# Side-chain variants of a minibinder against YkoF

The target was a bacterial thiamin/hydroxymethyl pyrimidine-binding YkoF putative domain-containing protein.

Target sequence: MNVQAQISIYPLKVDSLSEPIEQFCGVLETHGLEVQTRQMCSYLCGESDIVFKALKEAFDLVSGKYGVVMDLKISNACPAESH

Starting binder: SNGNGGAEAAFRQERQQLRNDLDALFTLYQLIDQSYGEELRDHAEFQGLLREFMAIYAEARRPLRTVADLERLSALIGRLNAILDRLNKIAAEN

Backbone model:
């Protein structure tokens, strides 16, 4: 089943907000997901099994290095993609 | 559809994505304040930045009716992001 996701990563007590977010998005891209990153939110679509696996791996990577909060909105109810 | 329909849909999508960015900035602001606000209550720069965030955030919440409004909001989002980045750096140093 295809899902759409809106993702925000909130690094805390970091020298740069961008480094943890870039590492997070990099993991998502290694799973073949096309990530559209804006100033605070990232967007993607994909097969649900792939999306949840990628998110778990990305979160595990960044949470191992930084204190983070991950904010997710995931839906299968939106019109067929194109953002 | 005609070009007007496509432009309208693009405008609504951009407006929503900017609002999502603004909501995320406010969430991070609240997390920073809840986590470190009391600890840093006497840190003048930290407290000043919290106040500046809220002033800019209030402006960022004005109605969005035109492309120029979206461009203004995008610039304000950049300013808010820089404030949160500085707040985080101060918290890391203390």
């Amino acid at each position: 089943m295809n899902v759409q996701a809106q993702i925000s990563i909130y690094p805390l007590k970091v020298d740069s907000l961008s480094e943890p977010i870039e590492q997070f998005c990099g993991v998502l891209e290694t799973h073949g997901l096309e990530v559209q990153t804006r100033q605070m939110c990232s967007y993607l679509c994909g097969e649900s099994d792939i999306v949840f696996k990628a998110l778990k791996e990305a979160f595990d990577l960044v949470s191992g290095k930084y204190g983070v909060v991950m904010d997710l909105k995931i839906s299968n109810a939106c019109p067929a993609e194109s953002h | 559809s005609n070009g007007n329909g496509g432009a309208e849909a693009a405008f609504r999508q951009e407006r929503q994505q900017l609002r999502n960015d603004l909501d995320a900035l406010f969430t991070l602001y609240q997390l920073i304040d809840q986590s470190y606000g009391e600890e840093l209550r006497d840190h003048a720069e930290f407290q000043g930045l919290l106040r500046e965030f809220m002033a800019i955030y209030a402006e960022a919440r004005r109605p969005l009716r035109t492309v120029a409004d979206l461009e203004r909001l995008s610039a304000l989002i950049g300013r808010l992001n820089a404030i949160l980045d500085r707040l985080n750096k101060i918290a890391a140093e203390n």

All structures were modeled, and every binding effect is a prediction, not a measurement.

## Helices 1 and 3 against the target loops

In the models, mutating binder glutamate 14 to lysine and aspartate 21 to leucine appeared to compromise binding severely. Both original residues formed salt bridges with target Arg38, and Asp21 also hydrogen-bonded to the backbone of target Met40 and Cys41. The variant could not be placed reliably, plausibly because neither replacement could supply those interactions.

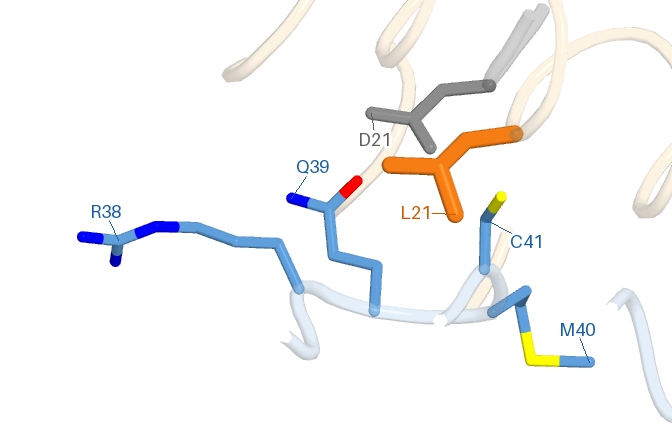
Aspartate 21 to leucine is shown with the old side chain gray, the new one orange, and target Arg38, Gln39, Met40 and Cys41 blue. Here and below, any dashes link polar atoms that lie close in one sampled model; some don't hold up in repeat predictions, and the text doesn't count them.

Predicted binding for the asparagine 88 to phenylalanine variant was far weaker than for the working design, still the starting sequence. Asn88 had hydrogen-bonded to the backbone of target Pro11 and Lys13, which a phenyl ring cannot do. No dependable binding geometry emerged.

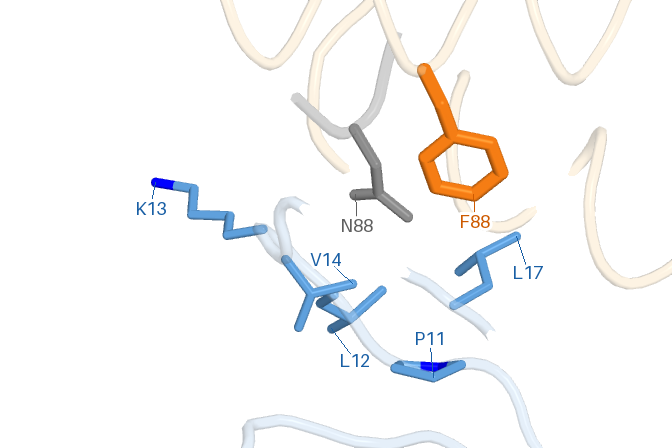
Asparagine 88 to phenylalanine is shown beside target Pro11 through Val14.

With aspartate 21 to glutamate and asparagine 88 to arginine applied, expected binding fell sharply. The complex was too uncertain to assign contacts. Both replacements were polar but longer, so either may have fitted poorly against the target backbone.

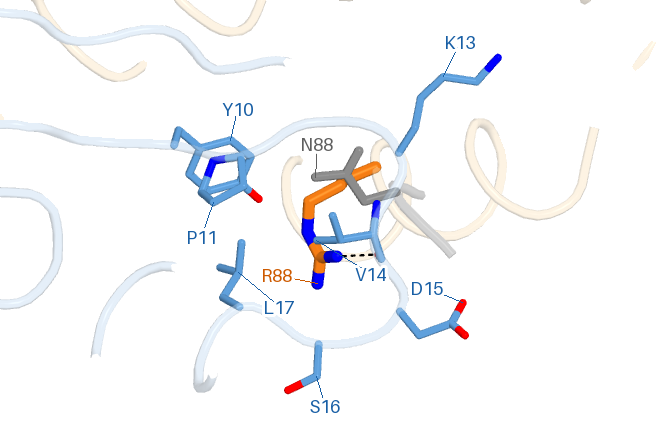
Asparagine 88 to arginine is shown near target Pro11, Lys13 and Asp15.

Calculations for leucine 18 to lysine with leucine 31 to phenylalanine gave weaker binding. Phe31 retained the contact with target Val69, while position 18 went from grazing target Arg38 to grazing Gln39. Binder Glu14 lost its salt bridge, and helix 3 lost contact with target Asp15 and Leu17.

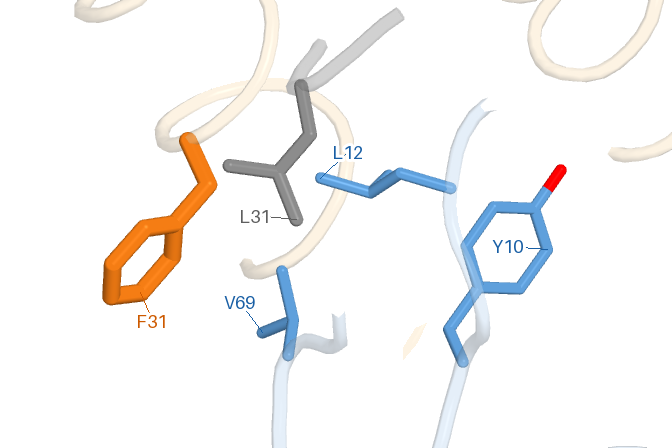
Leucine 31 to phenylalanine is shown with target Tyr10, Leu12 and Val69.

Mutating lysine 89 to arginine appeared neutral in the models. Lysine had rested against target Asp15, whereas arginine kept the charge but only brushed target Val14 and Asp15. Lys89 was retained.

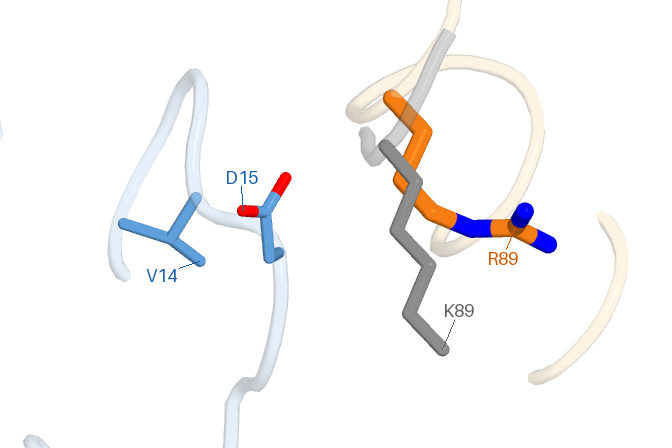
Lysine 89 to arginine is shown beside target Val14 and Asp15.

For aspartate 85 to lysine with asparagine 88 to methionine, predicted affinity lay far below that of the working design. Asp85 had touched target Leu17, but the new residues could not be positioned with confidence. Losing the Asn88 amide was a plausible cause, although the charge reversal may have contributed.

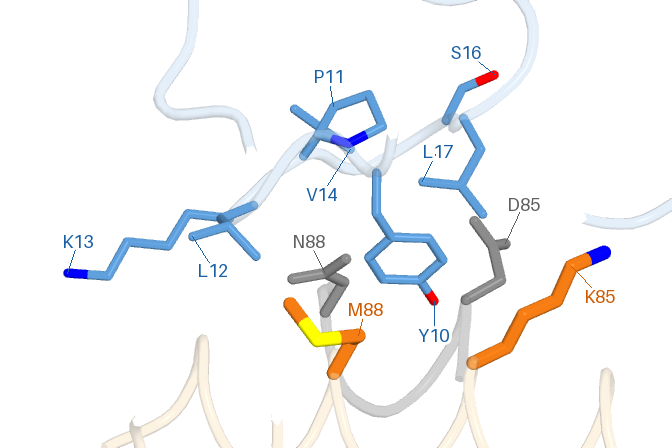
Aspartate 85 to lysine and asparagine 88 to methionine are shown near target Pro11, Lys13 and Leu17.

With leucine 31 to phenylalanine applied alone, modeled binding was maintained, and the mutation was not adopted. Either hydrophobic side chain could lie against target Val69. This implicated Lys18, alone or in combination, in the earlier paired loss, perhaps through its positive charge near target Arg38.

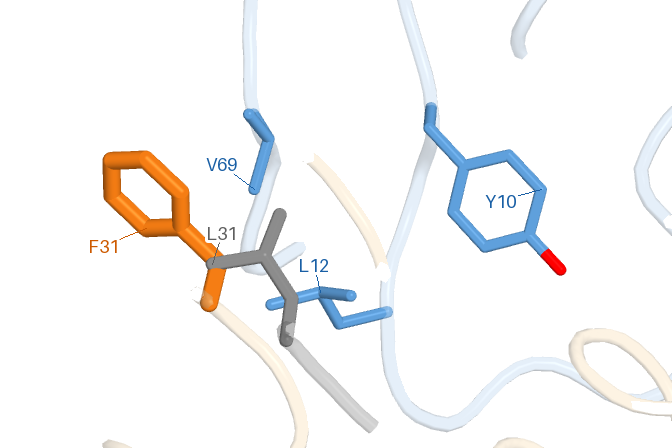
Leucine 31 to phenylalanine is shown near target Tyr10, Leu12 and Val69.

## The target strands and neighboring residues

The computed result for glutamine 17 to tyrosine was tighter binding, and Tyr17 entered the working design. It gave up glutamine's hydrogen bond to target Arg38 but stayed against Arg38 and Tyr43. Its broad ring probably suited those flat guanidinium and aromatic groups better than a flexible amide did.

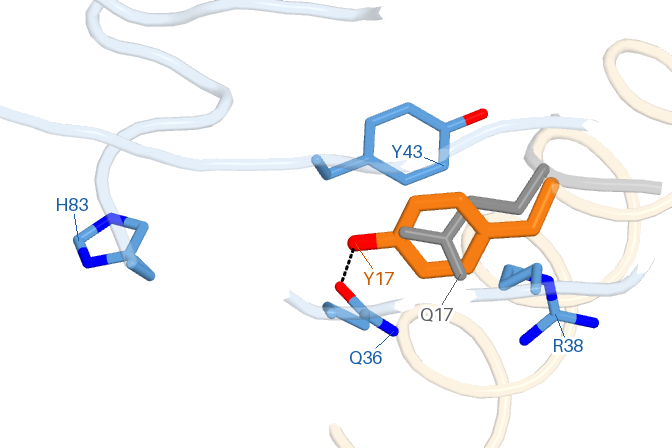
Glutamine 17 to tyrosine is shown with target Gln36, Arg38 and Tyr43.

Glutamate 14 to tyrosine with leucine 25 to isoleucine was predicted to compromise binding. Ile25 still met target Met40, but Tyr14 found no lasting partner, and neither position 14 nor binder Asp21 retained a salt bridge to target Arg38. Leaving that arginine unpaired may have been costly, although the mutations were not separated.

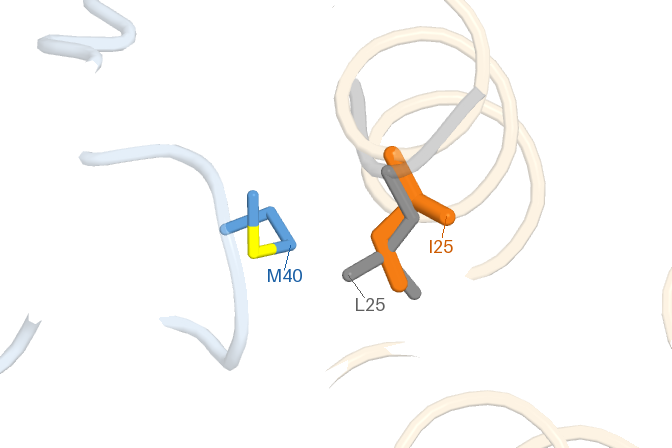
Leucine 25 to isoleucine is shown beside target Met40.

Modeled affinity for asparagine 20 to leucine with glycine 78 to tyrosine was far lower than for the working design. Asn20 had touched target Gln6 and hydrogen-bonded to target Tyr43, while Gly78 just reached target Gln39. No reliable complex was obtained, leaving both a lost hydrogen bond and crowding by tyrosine as possible causes.

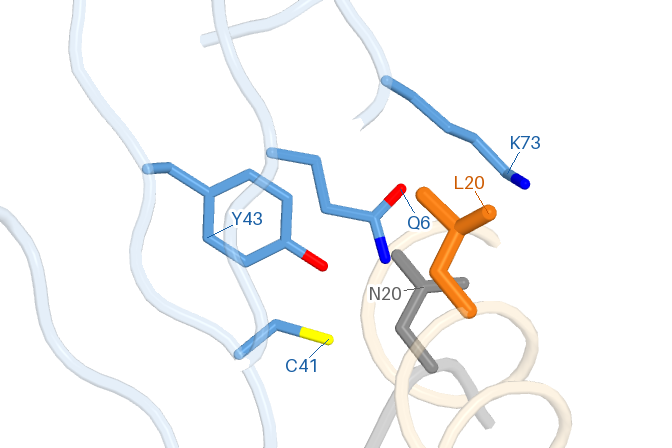
Asparagine 20 to leucine is shown among target Gln6, Cys41, Tyr43 and Lys73.

With leucine 84 to glutamine applied, binding was expected to hold steady. Leucine had only skimmed target Leu17 and glutamine made no persistent contact, suggesting a peripheral position. Leu84 was kept.

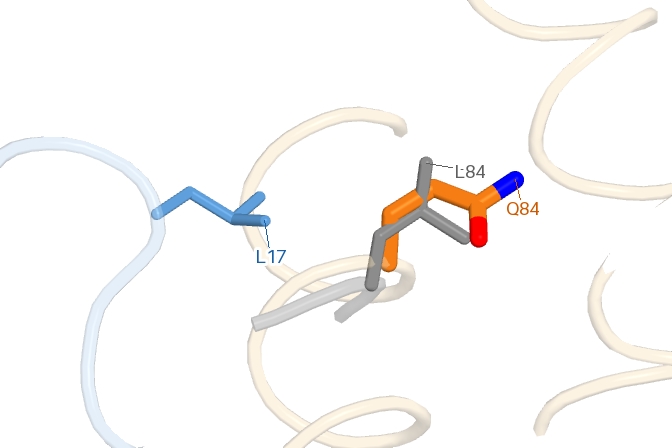
Leucine 84 to glutamine is shown near target Leu17.

Calculations for leucine 28 to tyrosine gave much tighter binding, and the mutation was carried forward. Tyr28 preserved leucine's contacts with target Tyr10 and Leu17, reached target Pro11 and hydrogen-bonded to its backbone. Binder Tyr36 also gained contact with target Leu12. The benefit probably came from a ring that maintained nonpolar packing while delivering a hydroxyl to the loop backbone.

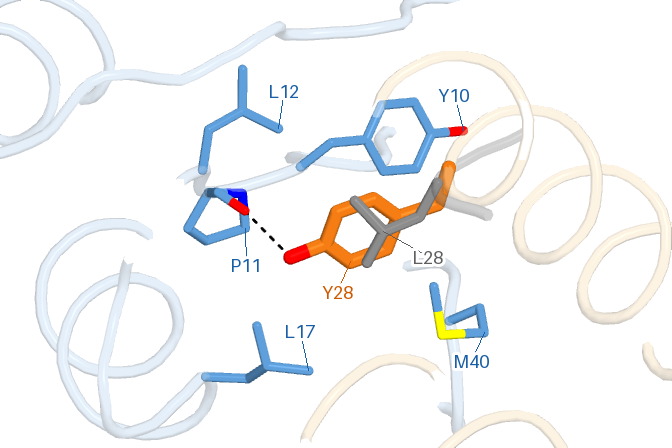
Leucine 28 to tyrosine is shown with target Tyr10, Pro11, Leu12, Leu17 and Met40.

## The surface around target Gln39 and Met40

Isoleucine 77 to valine appeared neutral in the models and was not retained. The smaller branched side chain still lay against target Gln39. Binder Asp21 lost its salt bridge, while binder Asn88 and Ala91 gained contacts with target Leu12 and Lys13, respectively.

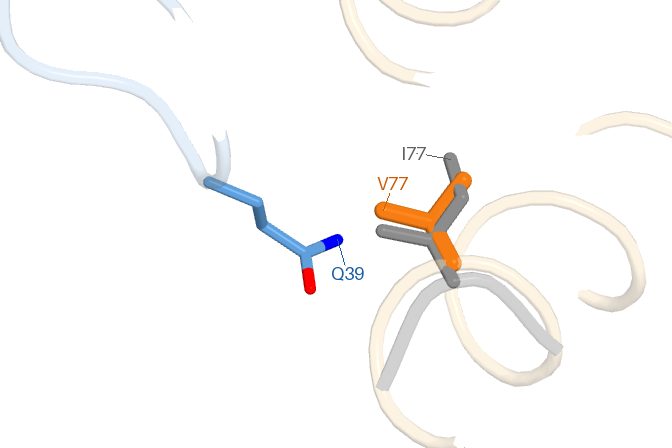
Isoleucine 77 to valine is shown beside target Gln39.

Predicted binding for alanine 24 to isoleucine with leucine 31 to glutamate was far weaker than for the working design. Position 24 exchanged target Tyr10 for Ser8, Met40 and Cys41, and binder Asp21 lost its hydrogen bond to the Cys41 backbone. Glu31 abandoned leucine's contacts with target Tyr10 and Val69, consistent with a charge being unsuited to that nonpolar patch.

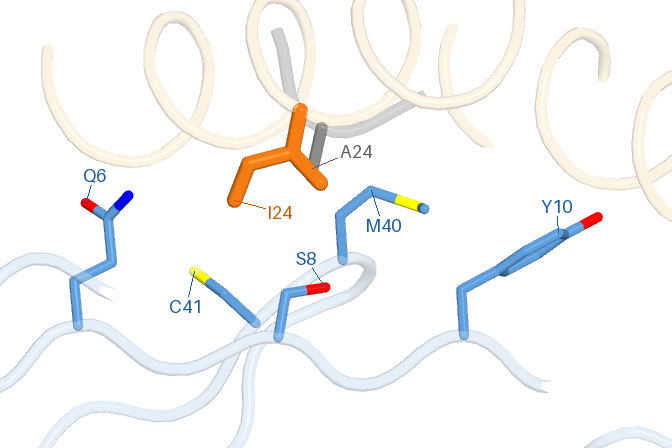
Alanine 24 to isoleucine is shown among target Ser8, Tyr10, Met40 and Cys41.

With only alanine 24 to isoleucine applied, modeled binding was again greatly reduced. Ile24 made the same new contacts, and binder Asp21 lost its hydrogen bonds to the backbone of target Met40 and Cys41. The extra bulk probably pushed that loop away from Asp21. Because this mutation sufficed for a large loss, the cost of Glu31 remained unresolved.

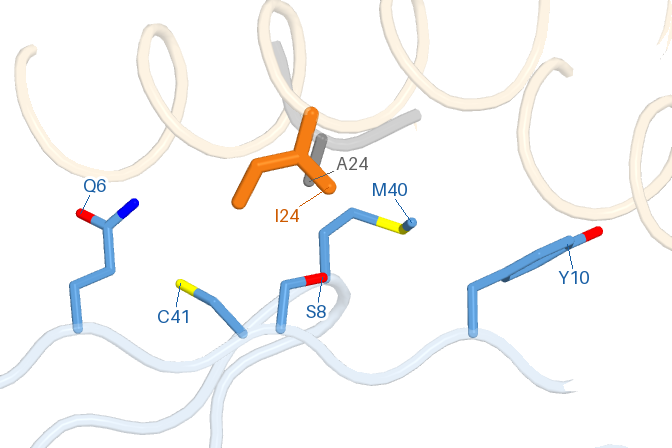
Alanine 24 to isoleucine is shown with target Gln6, Ser8, Tyr10, Met40 and Cys41.

The computed effect of asparagine 81 to valine with aspartate 85 to alanine was tighter binding, and both joined the working design. The original polar residues had made only glancing contacts, whereas Val81 settled against target Met40 and Ala85 against target Leu17. Small nonpolar groups likely matched these hydrophobic partners better, although neither mutation could be credited separately.

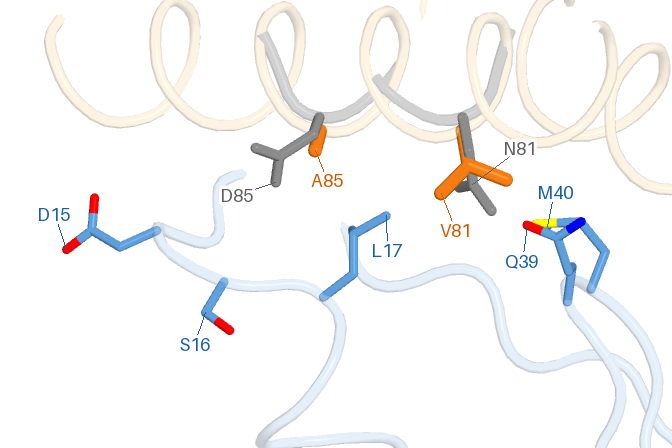
Asparagine 81 to valine and aspartate 85 to alanine are shown near target Leu17, Gln39 and Met40.

Leucine 25 to proline with isoleucine 77 to valine appeared to impair binding in the models. The positions kept their respective contacts with target Met40 and Gln39, but binder Asp21 no longer rested against Met40. Since Val77 had been neutral earlier, proline was the likelier cause, as it lacks a backbone amide hydrogen and may have distorted helix 1.

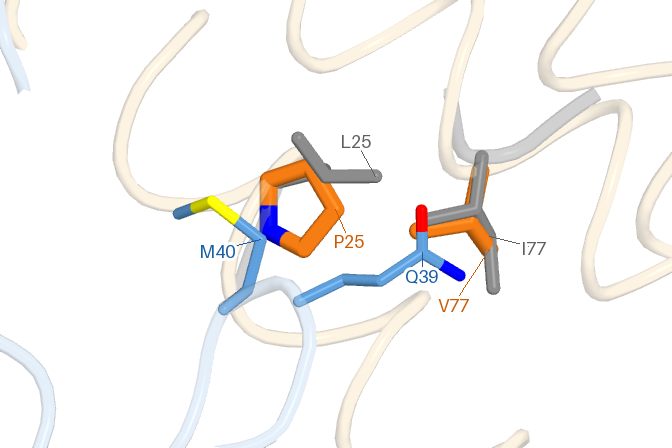
Leucine 25 to proline and isoleucine 77 to valine are shown with target Gln39 and Met40.

## The ends of the interface

For glutamine 13 to proline with asparagine 88 to tryptophan, predicted affinity was lower than for the working design. Binder position 13 had no stable target contact in either form. Trp88 lay against target Leu12 and Lys13 but lacked asparagine's hydrogen bonds to the backbone. That loss was a plausible cause, though proline may also have disturbed helix 1.

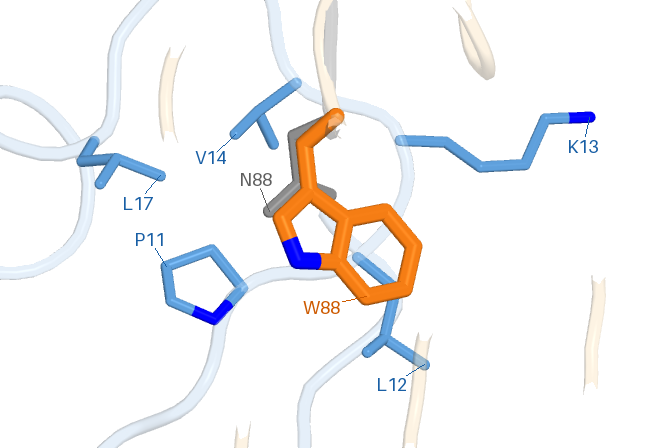
Asparagine 88 to tryptophan is shown beside target Pro11 through Val14.

With glutamate 14 to aspartate applied, expected binding was maintained, and Glu14 stayed. The shorter acid scarcely reached target Arg38 and formed no salt bridge, suggesting that this pairing was dispensable on its own.

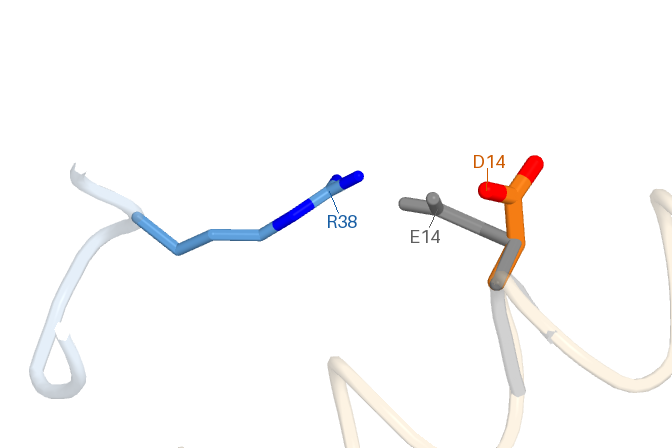
Glutamate 14 to aspartate is shown near target Arg38.

## The interface as a whole

The best design overall carried glutamine 17 to tyrosine, leucine 28 to tyrosine, asparagine 81 to valine and aspartate 85 to alanine. It was predicted to bind far better than the starting binder, with a confidently modeled interface.

Final binder: SNGNGGAEAAFRQERQYLRNDLDALFTYYQLIDQSYGEELRDHAEFQGLLREFMAIYAEARRPLRTVADLERLSALIGRLVAILARLNKIAAEN

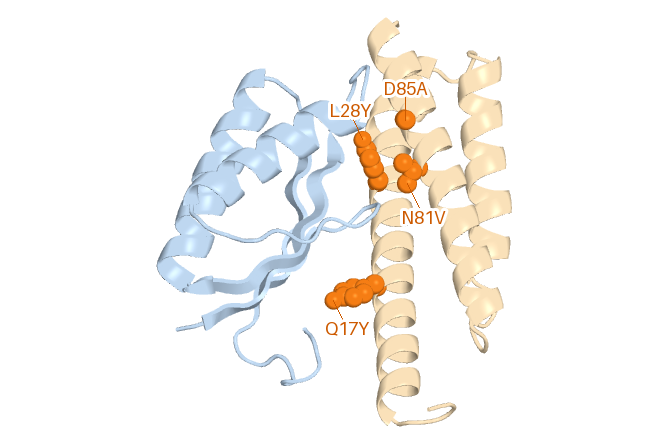
The final complex is shown with the target pale blue, the binder pale orange and the side chains that differ from the start as orange spheres.

The predictions favored short polar side chains where the binder met the target backbone: Asp21 at target Met40 and Cys41, and Asn88 at target Pro11 and Lys13. Binder Asn20 added hydrogen bonds to target Gln6 and Tyr43. Every variant replacing one of these fared worse, although only Asn88 was changed alone.

Around them, the models preferred tyrosine at binder position 17, against target Arg38 and Tyr43, and especially at 28, against target Tyr10 and Pro11. Small nonpolar residues were favored together at 81 and 85, and position 31 accepted leucine or phenylalanine. Conservative changes at 14, 77 and 89 made little difference. The predictions argued against bulk at position 24 and, less directly, against proline within helix 1, lysine at 18, and leaving target Arg38 without an acidic partner.